The target was the phage-like element PBSX protein XkdP.

Target sequence: MEMWLRQAEDRFRFPVIPPSISINGKSTINSSNILKVGEIATFGGVALKSINISSFFPNKEYSFCNYKGFPSPYDCVNKIQRWMNEGLILRFTVTETNINMEVIIEGFSYEERDGTRDVYFSLDLREYKRLQILRANPKK

Starting nanobody, numbered sequentially along the chain: QLQLVESGGGLVQAGGSMRLSCAASRNVDDFVTGWHRQAPGKQRELVAKILSYGTYYADSVKGRFTISRDNTKNTVYLQMNSLKVEDTAVYYCAALSIEPRKEYWGQGTQVTVSS

In silico complex, binder last:
Amino acid sequence: MEMWLRQAEDRFRFPVIPPSISINGKSTINSSNILKVGEIATFGGVALKSINISSFFPNKEYSFCNYKGFPSPYDCVNKIQRWMNEGLILRFTVTETNINMEVIIEGFSYEERDGTRDVYFSLDLREYKRLQILRANPKK
Amino acid sequence: QLQLVESGGGLVQAGGSMRLSCAASRNVDDFVTGWHRQAPGKQRELVAKILSYGTYYADSVKGRFTISRDNTKNTVYLQMNSLKVEDTAVYYCAALSIEPRKEYWGQGTQVTVSS
Repeated sequence: MEMWLRQAEDRFRFPVIPPSISINGKSTINSSNILKVGEIATFGGVALKSINISSFFPNKEYSFCNYKGFPSPYDCVNKIQRWMNEGLILRFTVTETNINMEVIIEGFSYEERDGTRDVYFSLDLREYKRLQILRANPKK
Repeated sequence: QLQLVESGGGLVQAGGSMRLSCAASRNVDDFVTGWHRQAPGKQRELVAKILSYGTYYADSVKGRFTISRDNTKNTVYLQMNSLKVEDTAVYYCAALSIEPRKEYWGQGTQVTVSS
């Protein structure tokens, strides 16, 4: 099982993947007041999924690293920061699962904690869905 | 603190099967748990690991070994099928906590595959 972010030919494989991830989807509920009926709720559609990945970029090969020869921690940071700053649409995949979607980076934070030069990070991804315009009635 | 104790190792003939067990002193749902092995004269290598959303296997064992976890017993298993002489090693149970980053190791159990 491998965890990837990819932009066209440019790709990044996570050296250490977290023990769990969460993918959150919600529906949008709108409330309205109607005279003589009171407040009602209406379905506003399904919100785009959000994903958080919290792990670290290792400064050495630990026993749980998924592969060898991974980029240095700050090379990892610089790539992710550049993708975020450019607002690029990425493909997020986890092999051998059903996780495969287009995303944008909504947030990225990182820090060193313990003098090892490992860089801990939190990465927030938002699902991206391409707009499809229909001829007769493009949106309801 | 987390303590890990392996069991189930021993001698088996090539083509045989064996199941290793790793008992944890507490719940391990928040850990990356797995098995490593060290053959004589070689470096320790990752064999398999289990996360809440899937599993990983080294290419050398894929399709022959299966990792599983029983959370009610705090136990991680490695089912080893179609064993080869090259699978002979000391097998270690391990767990990784990411925050704080800590690795926990068992004492190891010997698996010997004879031809």

All structures and outcomes were computed, with each effect judged by the score of a predicted interface and nothing measured in the laboratory.

## Step 1: Gly54→Thr

The CDR2 mutation Gly54→Thr was inferior by the score to the starting design, which remained the template. Glycine had only grazed target Met1. Threonine packed against it, but binder Leu51 and Tyr53 lost their contacts with that methionine, suggesting that the added side chain displaced useful packing.

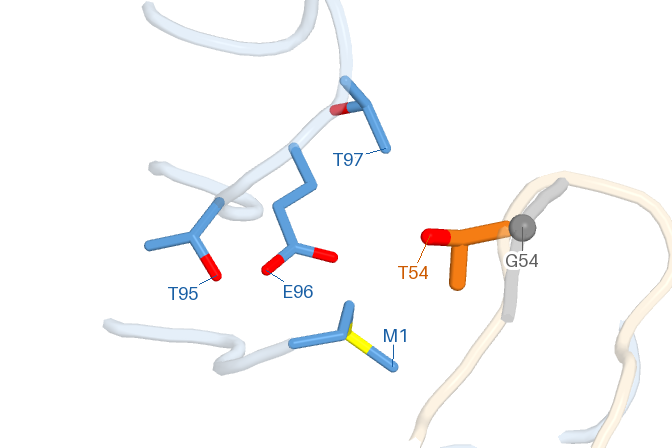
Gly54→Thr near target Met1 and Glu96, with the old residue in gray, the new in orange and target residues in blue. Each close-up shows one of several predicted models, with close polar atoms joined by dashes; a bond that most other predictions lack is treated as absent in the text.

## Step 2: Leu51→Met

Leu51→Met, also in CDR2, left the modelled interaction essentially unchanged and was not kept. Both side chains lay against target Met1, Ile17 and Pro19, a nonpolar patch apparently served equally well by either.

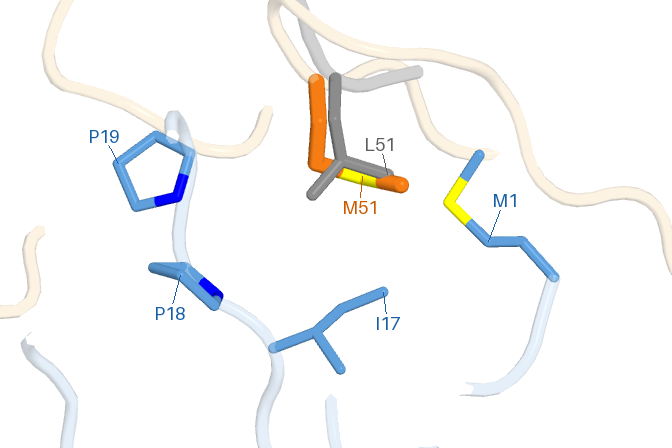
Leu51→Met beside target Met1, Ile17 and Pro19.

## Step 3: Arg101→Tyr

With Arg101→Tyr in CDR3, the modelled interface deteriorated sharply. Arginine had formed salt bridges with target Asp114 and Asp118, packed among Phe56, Tyr62 and Tyr120, and hydrogen-bonded to Tyr62. The variant could not be placed reliably on the target, so its contacts were unknown. A likely cause was the loss of a positive charge opposite two carboxylates, and arginine was retained.

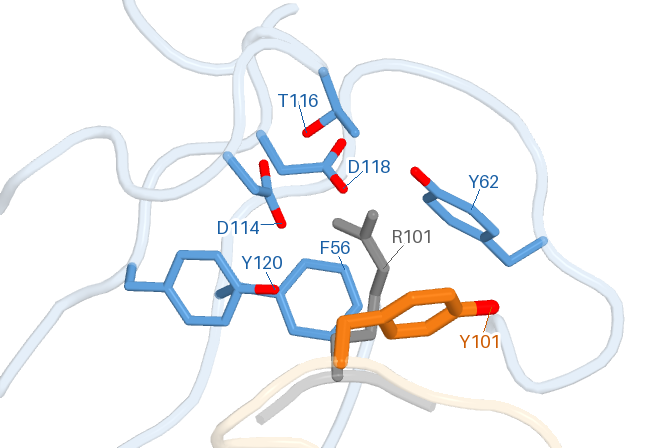
Arg101→Tyr with target Phe56, Tyr62, Asp114, Asp118 and Tyr120.

## Step 4: Val32→Leu

Val32→Leu in CDR1 strengthened the modelled interaction, and the variant became the template. Like valine, leucine contacted target Pro19 and Phe64, but its extra carbon may have filled the space between them more snugly. Elsewhere, binder Leu96 reached target Phe56 and binder Arg101 gained a hydrogen bond to target Thr116, while binder Lys49 lost one to the backbone of target Phe64.

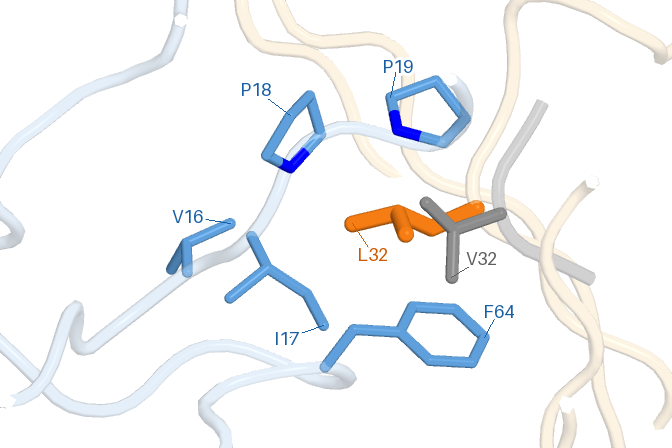
Val32→Leu near target Pro19 and Phe64.

## Step 5: Ile98→His

The CDR3 mutation Ile98→His was far inferior by the score and was discarded. Isoleucine had rested on target Pro19, Ser55 and Phe56. Histidine kept the first two contacts but touched Pro18 in place of Phe56. Its flat, polar ring was probably a poor substitute for a branched hydrocarbon at this largely nonpolar site.

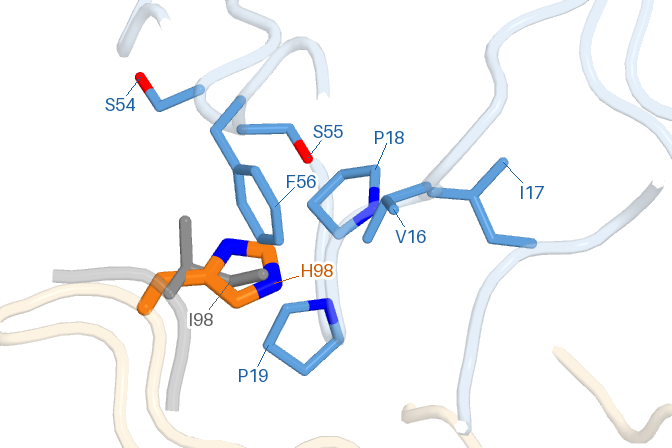
Ile98→His with target Pro18, Pro19, Ser55 and Phe56.

## Step 6: Ser52→Ala

The modelled interaction became much weaker after Ser52→Ala in CDR2, so serine stayed. It had hydrogen-bonded to the backbone of target Pro19 through both its hydroxyl and its own backbone. Alanine lay against target Ser20 and Ile21 but made neither bond, and binder Leu51 and Tyr53 lost contact with target Pro19 and Met3, respectively. The hydroxyl thus appeared to hold this stretch of the loop in register.

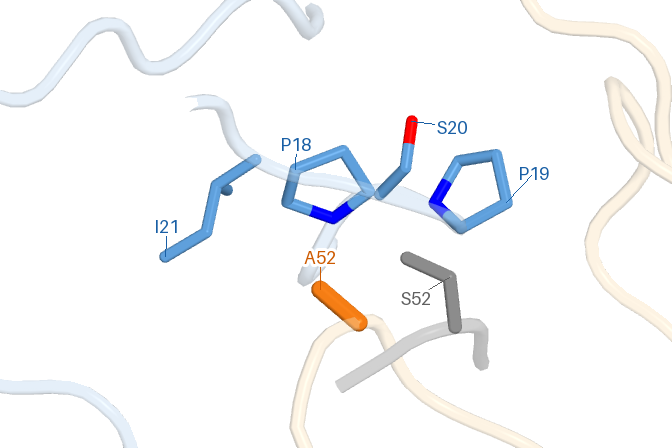
Ser52→Ala near target Pro19, Ser20 and Ile21, with the old binder superimposed on the new pose.

## Step 7: Ile98→Gly

Ile98→Gly caused a large deterioration of the modelled interface and was rejected. Packing against target Pro19, Ser55 and Phe56 vanished, leaving only a glancing contact with Tyr120. Glycine presumably left a gap and loosened CDR3. Together with the histidine result, this suggested a need for both bulk and nonpolar character.

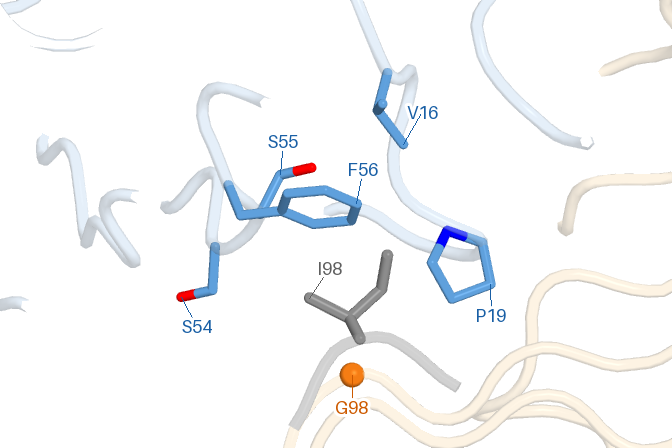
Ile98→Gly beside target Pro19, Ser55 and Phe56.

## Step 8: Glu103→Arg

Reversing a CDR3 charge with Glu103→Arg gave a variant far inferior to the template by the score, and it was dropped. Glutamate had leaned on target Tyr62 and hydrogen-bonded to both the side chain and backbone of Ser63. No dependable model of the new complex emerged, but arginine, a longer side chain that donates hydrogen bonds, probably could not replace a carboxylate that accepted them.

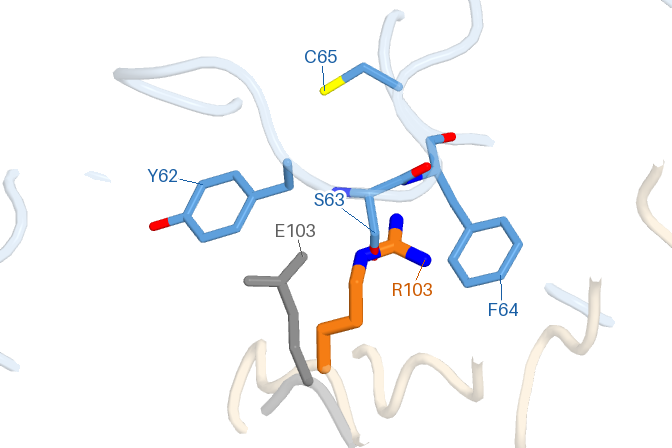
Glu103→Arg near target Tyr62, Ser63 and Phe64, with the variant superimposed on the earlier design's pose.

## Step 9: Phe31→Tyr

Phe31→Tyr in CDR1 made no appreciable difference to the score, and the template kept phenylalanine. Each ring merely brushed target Pro19, consistent with a peripheral position where the added hydroxyl had no partner on the target.

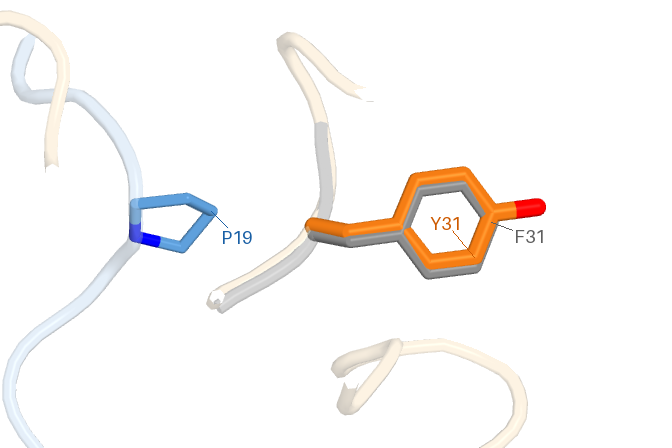
Phe31→Tyr beside target Pro19.

## Step 10: Tyr56→Asp

The modelled interface improved with Tyr56→Asp in CDR2, which was carried forward. Whereas tyrosine had scarcely reached target Met1, aspartate packed against it and formed a hydrogen bond to its backbone. This gain seemed to outweigh any repulsion from the nearby negative charge of target Glu96.

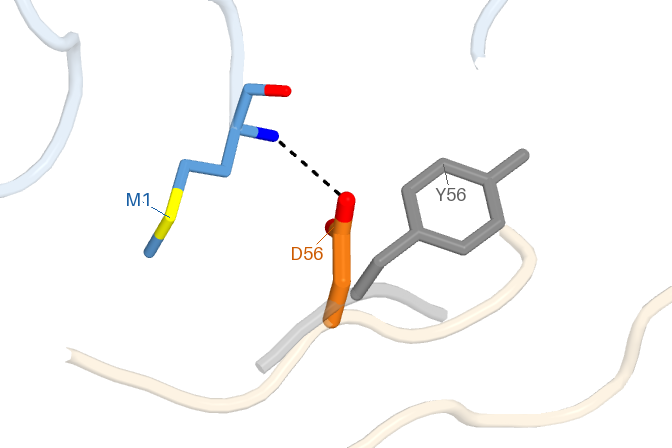
Tyr56→Asp beside target Met1.

## Step 11: Leu32→Tyr

Leu32→Tyr greatly weakened the modelled interaction, and leucine remained. Tyrosine preserved the contacts with target Pro19 and Phe64, added Val16, Ile17 and Pro18, and hydrogen-bonded to the Ile17 backbone. Binder Leu96, however, lost its contact with target Phe56. The rigid, polar-tipped ring may have fitted the site poorly despite touching more of it.

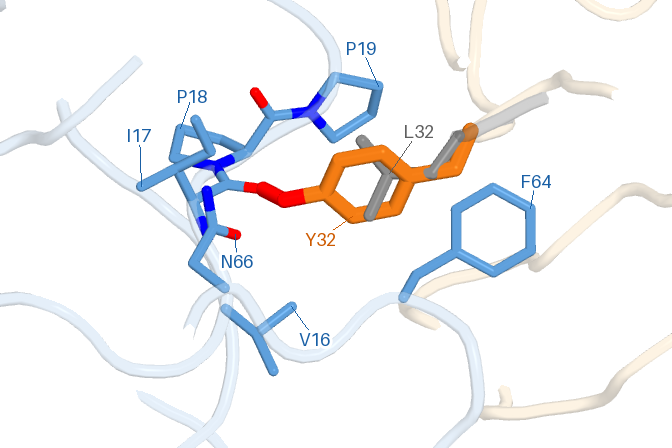
Leu32→Tyr among target Val16, Ile17, Pro18, Pro19 and Phe64.

## Step 12: Pro100→Thr

Pro100→Thr in CDR3 proved superior by the score and entered the template. Local contacts did not explain this, since both residues only skimmed target Tyr120. Removing the proline ring may have let the loop settle differently. Binder Leu96 gained contact with target Tyr62 and binder Lys49 with target Ile17, although binder Tyr53 and Glu99 lost some packing. A salt bridge also formed between binder Lys62 and target Glu96, but it had appeared in both rejected Ile98 variants and was no sure sign of improvement.

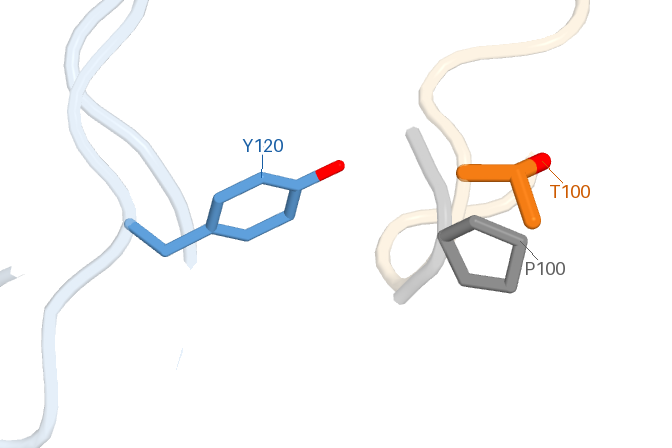
Pro100→Thr beside target Tyr120.

## Step 13: Tyr53→Asn

After Tyr53→Asn in CDR2, the modelled interface deteriorated severely, and the mutation was discarded. Tyrosine had spread across target Met1, Met3, Ser20, Ile21 and Val94 while hydrogen-bonding to the Pro18 backbone. Asparagine made only marginal contact with Met1 and Ile21, and binder Lys49 and Leu51 also lost packing. A short amide was probably too small and polar to cover this mostly hydrophobic surface.

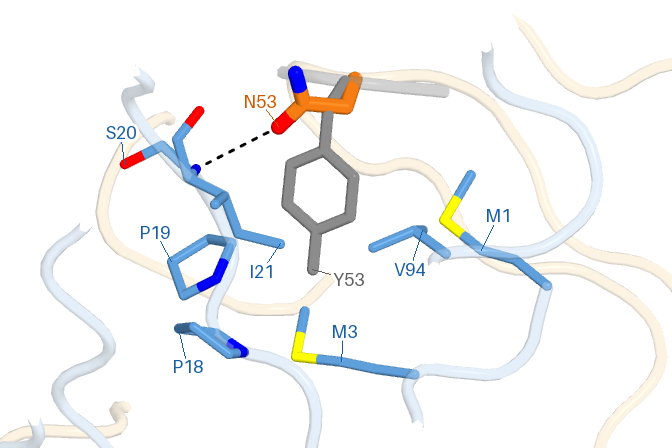
Tyr53→Asn with target Met1, Met3, Pro18, Ile21 and Val94.

## Step 14: Glu99→Leu

The modelled interaction held steady with Glu99→Leu in CDR3, which was not adopted. Both residues hydrogen-bonded to target Arg113 and Tyr120 through the binder's backbone, which likely explained why the side chain's charge mattered little in this template.

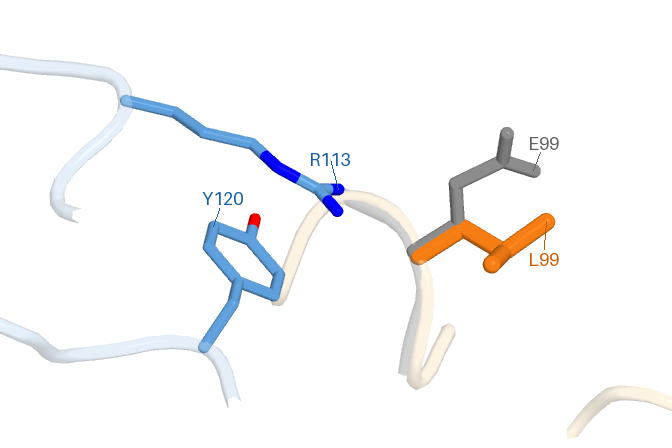
Glu99→Leu near target Arg113 and Tyr120.

## Step 15: Leu32→Trp

Leu32→Trp was inferior by the score, leaving the template as it was. Tryptophan retained the contacts with target Pro19 and Phe64, reached Val16 and Phe56, and hydrogen-bonded to the Ile17 backbone. Meanwhile, binder Ile98 lost its packing against target Ser55 and Phe56. As with tyrosine, an aromatic ring here appeared to gain contacts at the expense of CDR3.

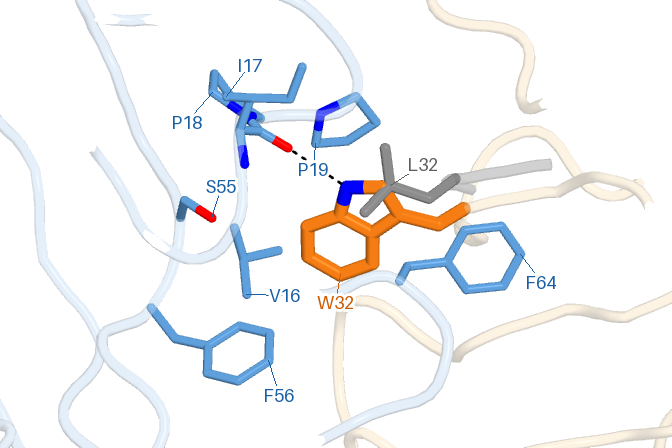
Leu32→Trp among target Val16, Ile17, Pro19, Phe56 and Phe64.

## Step 16: Lys49→Tyr

Lys49→Tyr in CDR2 scored about level with the template and was set aside. Both residues packed against target Phe64 and hydrogen-bonded to Asn66. Tyrosine exchanged the contact with target Ile17 for a hydrogen bond to the Met1 backbone, apparently an even trade.

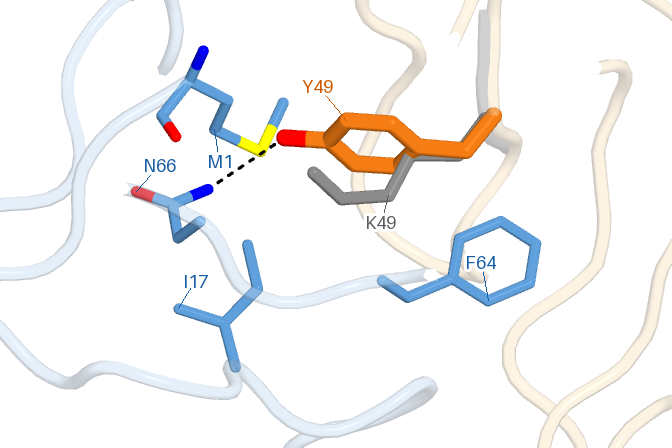
Lys49→Tyr with target Met1, Ile17, Phe64 and Asn66.

## Step 17: Ala94→Leu

At the base of CDR3, Ala94→Leu weakened the modelled interaction and was not kept. Leucine touched target Phe64 just as alanine had, while binder Glu103 lost its packing against target Tyr62. The extra bulk may have nudged this target loop away from its other partners.

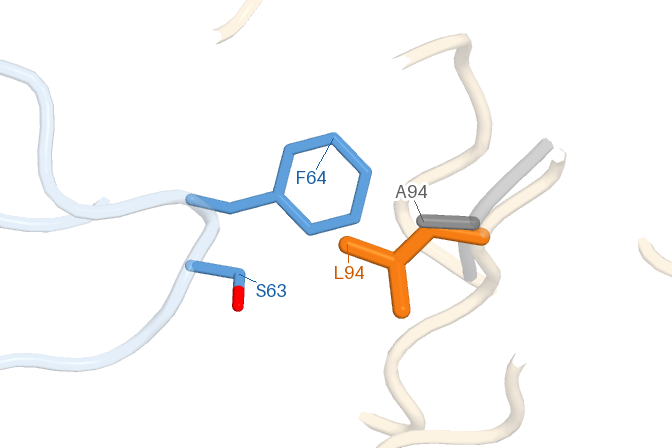
Ala94→Leu beside target Ser63 and Phe64.

## The resulting design

The best design combined Val32→Leu, Tyr56→Asp and Pro100→Thr. It was far superior to the start by the score, and its interface was predicted with confidence.

Final sequence: QLQLVESGGGLVQAGGSMRLSCAASRNVDDFLTGWHRQAPGKQRELVAKILSYGTDYADSVKGRFTISRDNTKNTVYLQMNSLKVEDTAVYYCAALSIETRKEYWGQGTQVTVSS

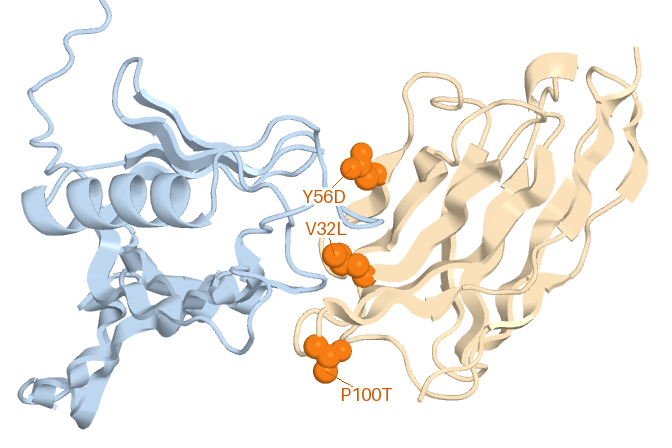
The whole final complex, with the target in pale blue, the binder in pale orange and side chains that differ from the start as orange spheres.

The predictions favored a binder anchored by both CDR2 and CDR3. In CDR2, this meant the small hydroxyl of Ser52 bonded to the backbone of target Pro19, and the aromatic ring of Tyr53 over target Met1, Met3 and Ile21. In CDR3, it meant aliphatic Ile98 against target Pro19 and Phe56, cationic Arg101 facing target Asp114 and Asp118, and the carboxylate of Glu103 accepting hydrogen bonds from target Ser63.

Around these anchors, the models preferred a medium-sized aliphatic leucine at binder position 32, aspartate at 56 and threonine over proline at 100, and they tolerated the replacements tried at 31, 49, 51 and 99. They disfavored trimming the anchors or altering their chemistry, placing aromatic rings at 32, and adding bulk at 54 or 94, even where the larger residue touched more of the target.